Nanobody mutations against a Methylobacterium HPt domain-containing protein

The target is an HPt domain-containing protein from Methylobacterium: MTGSFEAPLELASRQLAEAEQRQARQIHLIAGLVGSEEALVHSQQVLAEITRTLTLARAHRSLLLSLPEAE

The starting nanobody, numbered sequentially along its chain: QVQLVESGGGSVQAGGSLRLSCAASGYTFSSNPAGWFRQAPGKEREGVAALSWSIGLTYYADSVKGRFTVSLDNAKNTVYLQMNSLKPEDTALYYCAARNSPYILDLKPEKYDYWGQGTQVTVSA

Folding the sequences together gives this model.
């Protein structure tokens, strides 16, 4: 095998953390925007998509946590 | 028809805490922004905080950052403003506001379409 193997729960946790980092960066970008309603609306549309991704990532991780653990 | 009803105002000493509530009917805070504004005697109405739960965005005026926290209880369709470390300059009539758009453009009062009656907060030195 040429790469590392990652358990499903570890992968789901990493994907969640990545989505959280994207959200934090997008919030920071929005805080620095000045003067343009169009840019602000567009940046919030991107944030809304990231928030939907977070919702899905949290649901996926929650589902994995509800399953019996494999040995 | 949108109705916004604030509550939780009162008098406290400097350093104290208060939590304001804004219950809405005809407007859903889980899908639409909530704004908190205040107006002190002799001053213009100013933005304090805003929340879009669906977008995942909060905004705070610099004068209240770290002291005030806005939050939402979806089940009650109620937005809260937790005010900690209160100062005499926080004395004002506090308003809940709503708008006909999912986006928070800024904390300018003219961007908001619906207003509550206000709740008085008085902070004594």
């Amino acid at each position: 095998m040429t790469g590392s193997f990652e358990a499903p729960l570890e992968l789901a946790s990493r994907q969640l953390a990545e989505a959280e980092q994207r959200q934090a960066r997008q919030i920071h970008l929005i805080a620095g925007l000045v003067g343009s309603e169009e840019a602000l609306v567009h940046s919030q549309q991107v944030l809304a998509e990231i928030t939907r991704t977070l919702t899905l990532a949290r649901a996926h991780r929650s589902l994995l946590l509800s399953l019996p653990e494999a040995e | 028809q949108v109705q916004l009803v604030e509550s939780g105002g009162g008098s406290v000493q400097a350093g104290g805490s208060l939590r304001l509530s804004c219950a809405a009917s005809g407007y859903t805070f889980s899908s639409n922004p909530a704004g908190w504004f205040r107006q002190a005697p002799g001053k213009e109405r100013e933005g304090v905080a805003a929340l879009s739960w669906s977008i995942g965005l909060t905004y705070y005026a610099d004068s209240v950052k770290g002291r005030f926290t806005v939050s939402l209880d979806n089940a009650k369709n109620t937005v809260y403003l937790q005010m900690n470390s209160l100062k005499p300059e926080d004395t004002a009539l506090y308003y809940c506001a709503a708008r006909n758009s999912p986006y928070i453009l800024d904390l300018k009062p003219e961007k908001y379409d619906y207003w509550g009656q206000g709740t008085q907060v008085t902070v004594s030195a």

All structures and binding effects here are computed predictions that would need experiments to confirm them.

1. In the Pro33 to Ala variant, the predicted interaction with the target is strengthened. Neither residue makes steady target contact from this CDR1 position, so the contacts don't explain the gain. Removing proline's backbone constraint may let the loop settle differently. Ala33 enters the working design.

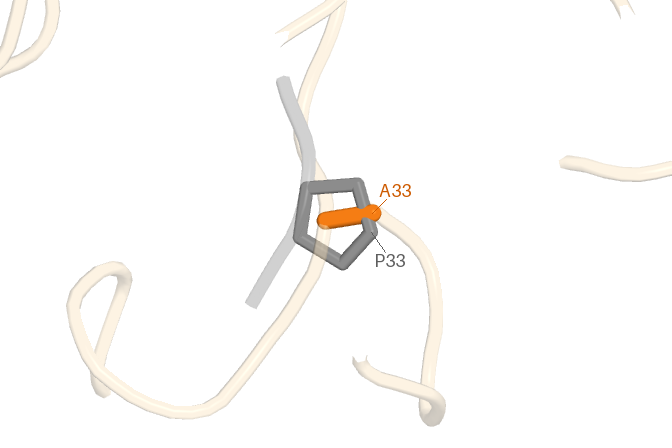
Pro33 to Ala, with the old side chain gray and the new one orange; target residues, blue in other close-ups, are too distant to appear. Dashes in these pictures mark polar contacts in a single prediction; the text goes by what most predictions agree on, which may be fewer bonds.

2. Next is Leu57 to Asp, in CDR2. Predicted affinity: much worse. Leucine rests against target Ile30, Gln44 and Leu47, while the variant has no reliable bound pose. A carboxylate is probably too costly to strip of water on this largely hydrophobic helical patch. Leu57 stays.

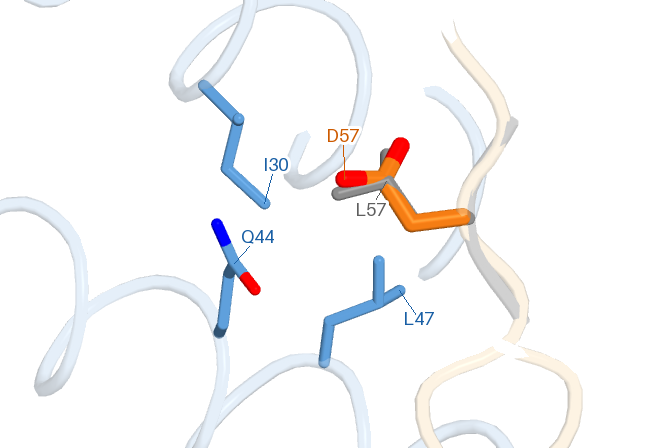
Leu57 to Asp, overlaid on the earlier design's pose, with target Ile30, Gln44 and Leu47.

3. The model says Tyr103 to Ser, in CDR3, greatly weakens the interface. Tyrosine lies across target Val41, Gln44 and Gln45 and hydrogen-bonds to Gln45. With serine, the nanobody cannot be placed confidently, presumably because so short a side chain cannot replace the ring's surface. Tyr103 stays.

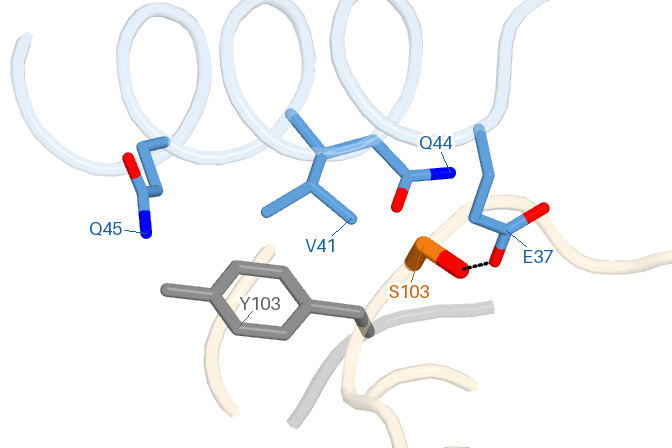
Tyr103 to Ser, with target Glu37, Val41, Gln44 and Gln45.

4. The Tyr103 to Ile variant's affinity is estimated to be lower than the working design's. Isoleucine still meets target Val41 and Gln44 but loses both the packing and the hydrogen bond with Gln45. Hydrophobicity without the ring's reach seems insufficient, and the mutation is dropped.

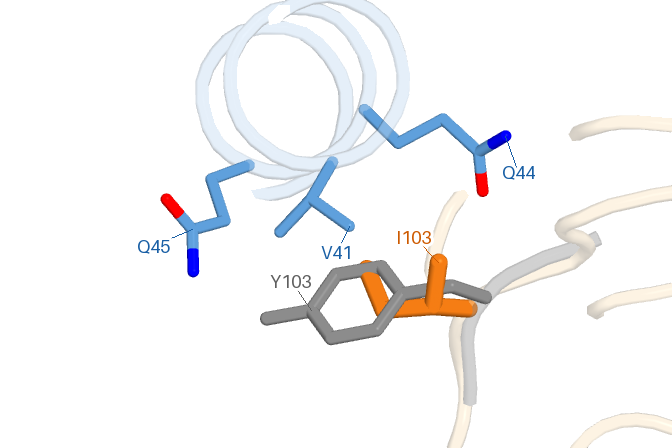
Tyr103 to Ile, with target Val41, Gln44 and Gln45.

5. Combining Tyr103 to Trp with Ile104 to Leu sharply reduces predicted affinity. Tryptophan covers the same target residues as tyrosine but lacks the hydrogen bond to Gln45, while Leu104 keeps the backbone hydrogen bond to target Gln44. The larger ring or the altered branching next door could be responsible. Neither is kept.

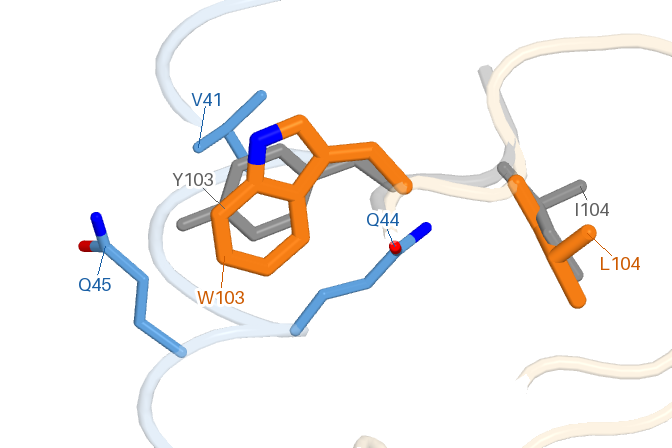
Tyr103 to Trp and Ile104 to Leu, with target Val41, Gln44 and Gln45.

6. In the Ile55 to Val variant, the modelled interaction is strengthened. Both residues sit in CDR2 against target Gln44 and Leu47, with a backbone hydrogen bond to target Thr51. The unchanged contacts offer no explanation, though valine, one carbon smaller and still beta-branched, may fit the helix more comfortably. Val55 joins the working design.

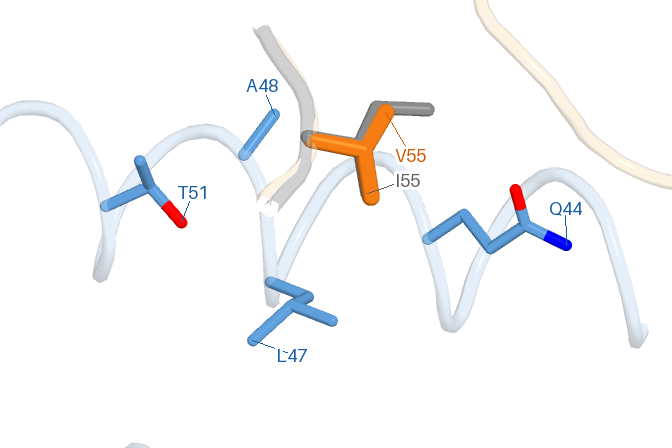
Ile55 to Val, with target Gln44, Leu47, Ala48 and Thr51.

7. Next come Trp53 to Leu and Val55 to Ala, both in CDR2. Predicted affinity: much worse. Trp53 only grazes target Thr51, whereas Val55 packs against target Gln44 and Leu47. The variant yields no convincing complex. Alanine may be too small, or tryptophan may support the loop; the pair cannot separate these possibilities. Both are discarded.

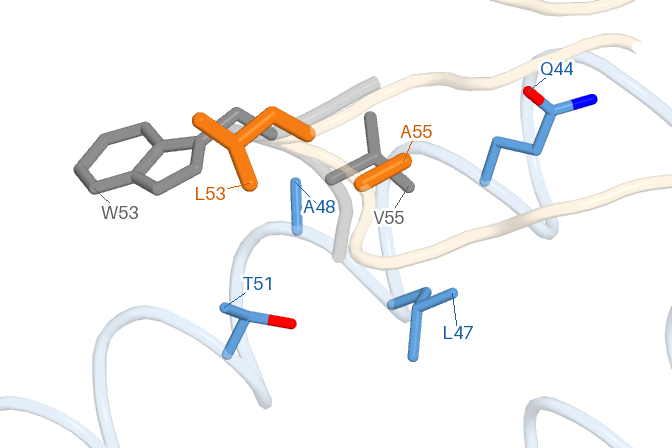
Trp53 to Leu and Val55 to Ala, with target Gln44, Leu47, Ala48 and Thr51.

8. The model says Tyr103 to Phe with Leu105 to Asn weakens the interface. Phenylalanine preserves the ring's contacts with target Val41, Gln44 and Gln45. Nearby in CDR3, Leu105 touches target Glu37 and Leu40; asparagine keeps Glu37 and hydrogen-bonds to it, but loses Leu40. That lost hydrophobic contact is a plausible cause, though it isn't isolated here. Neither mutation is kept.

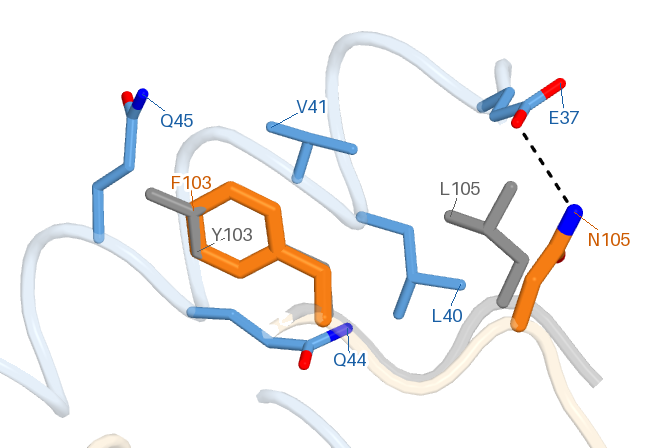
Tyr103 to Phe and Leu105 to Asn, with target Glu37, Leu40, Val41, Gln44 and Gln45.

9. With Gly56 to Phe and Ile104 to Leu, affinity is estimated to be far below the working design's. Gly56 in CDR2 skims target Ile27, Leu47 and Thr51, while phenylalanine packs against target Gln23 and Ile27. Leu104 keeps its backbone bond and Leu57 gains contact with target Ile30, but Val55 loses its backbone bond to target Thr51. The new ring may displace CDR2, although Leu104 could also contribute. Both are dropped.

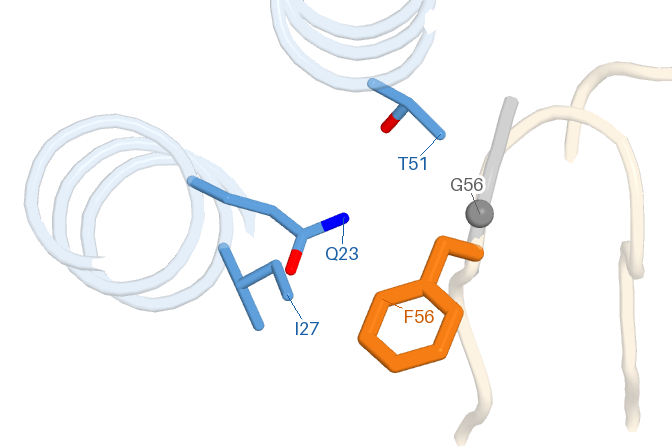
Gly56 to Phe, with target Gln23, Ile27 and Thr51.

10. Pairing Tyr103 to Asp with Ile104 to Met greatly reduces expected affinity. The original residues supply ring packing and the backbone bond to target Gln44, and the variant has no dependable pose. Putting a small, charged group beside target Val41 is probably unfavorable, though methionine's share is unknown. The working design stands.

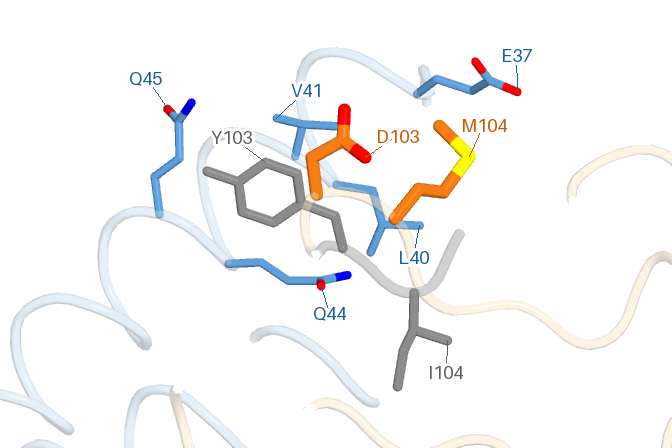
Tyr103 to Asp and Ile104 to Met, overlaid on the earlier design's pose, with target Glu37, Leu40, Val41, Gln44 and Gln45.

11. In the Val55 to Met variant, the predicted interaction is greatly weakened. Valine fits against target Gln44 and Leu47, but methionine leaves the binding orientation uncertain. Since both are hydrophobic, the likely requirement is a compact shape, consistent with valine's advantage over isoleucine. Val55 stays.

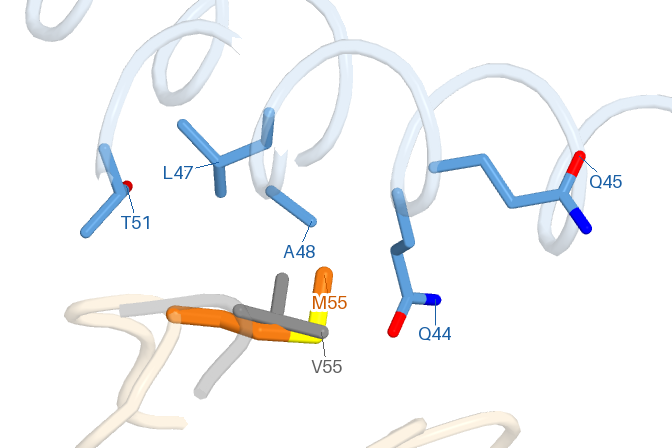
Val55 to Met, with target Gln44, Gln45, Leu47, Ala48 and Thr51.

12. Next come Ser31 to Asp in CDR1 and Asp106 to Gly in CDR3. Predicted affinity: improved. Neither position holds a steady target contact before or after, so any effect is presumably indirect, perhaps through loop shape or charge distribution. Neither mutation can be credited alone, and both enter the working design.

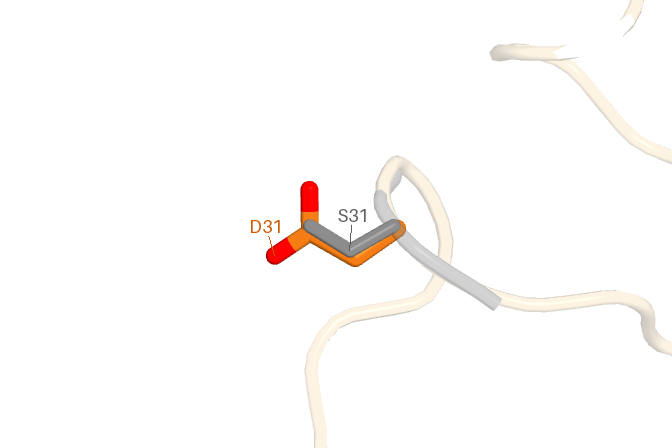
Ser31 to Asp, with no target residue near enough to draw.

13. The model says Val55 to Ile with Gly56 to Pro weakens the interface. Isoleucine keeps valine's contacts. Proline presses on target Thr51, replacing glycine's light touches on target Gln23, Ile27, Leu47 and Thr51, and Leu57 picks up target Ile30. Undoing the favorable valine mutation probably contributes, so proline's own effect is unclear. Neither is kept.

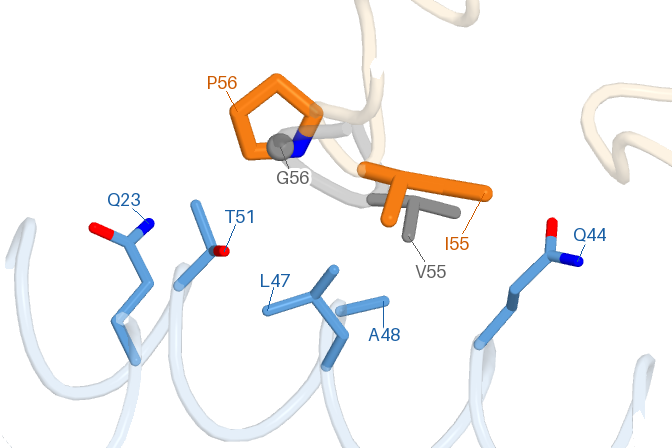
Val55 to Ile and Gly56 to Pro, with target Gln23, Gln44, Leu47, Ala48 and Thr51.

14. The Leu105 to Gly variant's affinity is estimated to be lower than the working design's. Packing against target Leu40 dwindles to a faint touch, and Tyr103 loses target Val41. New contacts, from Val55 to target Ala48 and from Leu57 and Tyr59 to target Ile30, don't compensate. Leucine apparently helps seat CDR3 on the helix, and it stays.

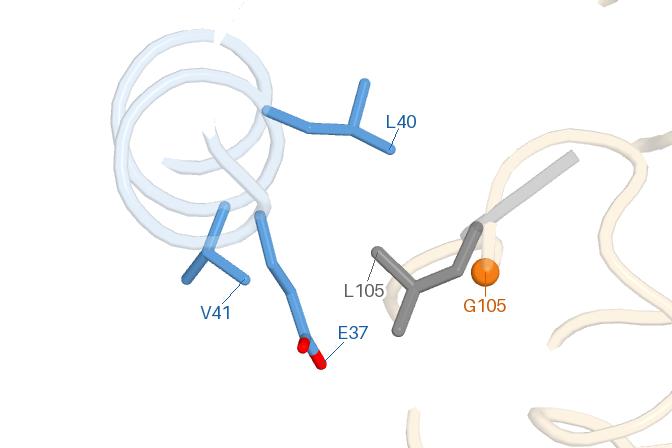
Leu105 to Gly, with target Glu37, Leu40 and Val41.

15. The Tyr103 to Phe mutation is about neutral for predicted affinity. Both rings cover target Val41, Gln44 and Gln45, and tyrosine's earlier hydrogen bond is already absent in the working design. This suggests that the ring matters more than the hydroxyl, and points to Asn105 as the likelier problem in variant 8. With no gain, Tyr103 stays.

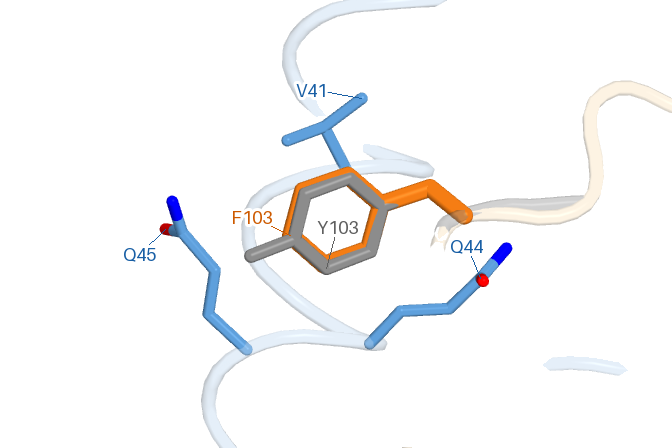
Tyr103 to Phe, with target Val41, Gln44 and Gln45.

16. In the variant combining Gly56 to Ile and Leu105 to Tyr, the modelled interaction is greatly weakened. Glycine originally brushes the target and leucine meets target Leu40; after the mutations, no trustworthy pose emerges. Added bulk at either site could crowd the interface. Both are discarded.

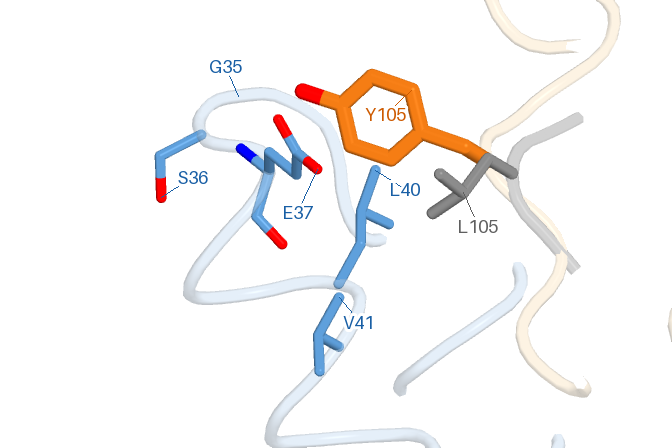
Leu105 to Tyr, with target Gly35, Ser36, Glu37, Leu40 and Val41.

17. Next come Val55 to Trp and Ile104 to His. Predicted affinity: much worse. Both original residues engage target Gln44, through packing and a backbone bond respectively, and the variant cannot be positioned reliably. Given the methionine result, tryptophan is probably too large for position 55, though histidine may hurt too. Neither is kept.

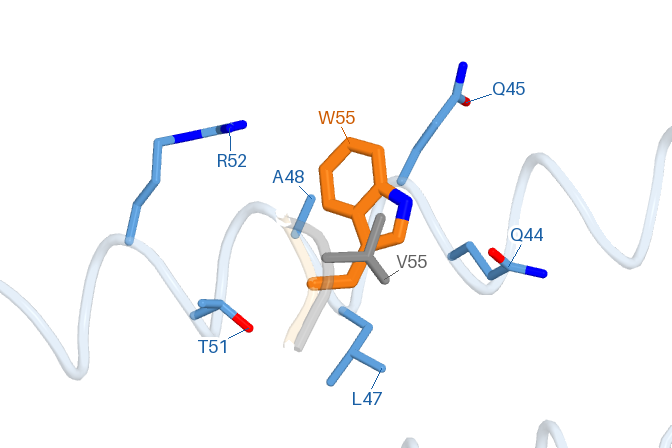
Val55 to Trp, overlaid on the earlier design's pose, with target Gln44, Gln45, Leu47, Ala48, Thr51 and Arg52.

18. Combining Pro102 to Ser with Ile104 to Leu, both in CDR3, reduces predicted affinity. Position 102 still grazes target Gln44 and position 104 keeps its backbone bond to it, so the contacts don't explain the loss. Giving up proline's rigidity and isoleucine's beta-branching may loosen the loop. Both mutations are dropped.

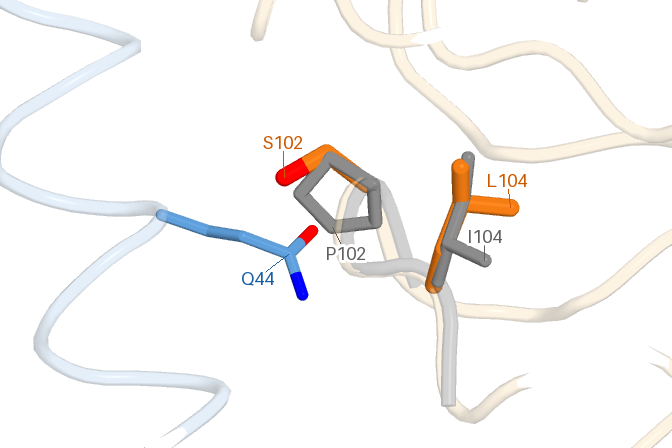
Pro102 to Ser and Ile104 to Leu, with target Gln44.

The best design overall carries Ser31 to Asp, Pro33 to Ala, Ile55 to Val and Asp106 to Gly. It is predicted to bind far better than the starting nanobody, with moderate confidence in the modelled interface.

Final sequence: QVQLVESGGGSVQAGGSLRLSCAASGYTFSDNAAGWFRQAPGKEREGVAALSWSVGLTYYADSVKGRFTVSLDNAKNTVYLQMNSLKPEDTALYYCAARNSPYILGLKPEKYDYWGQGTQVTVSA

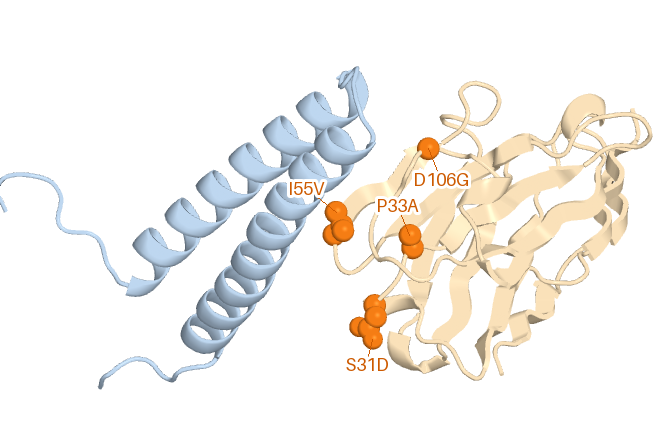
The final complex, with the target pale blue, the binder pale orange and side chains that differ from the start as orange spheres.

The predictions favor a binder that lays well-fitted hydrophobic side chains on the target's helical surface around Gln44. In CDR2, that means a compact valine at 55, meeting target Gln44 and Leu47 with its backbone bonded to target Thr51, and a leucine at 57 on the same patch. In CDR3, it means tyrosine or phenylalanine at 103 across target Val41, Gln44 and Gln45, a backbone bond from Ile104 to target Gln44, and leucine at 105 against target Leu40. Binder Lys111 forms a salt bridge with target Glu37, though no variant tests its importance.

The predictions disfavor aspartate at binder position 57, long or bulky side chains at 55, and small or polar replacements at 103 and 105. Keeping the binder's Trp53, Gly56, Pro102 and Ile104 looks prudent, although they change only in paired mutations. Extra contacts alone are no guarantee of improvement: the predicted gains come from a small trim at position 55 and from loop positions that make no steady contact with the target.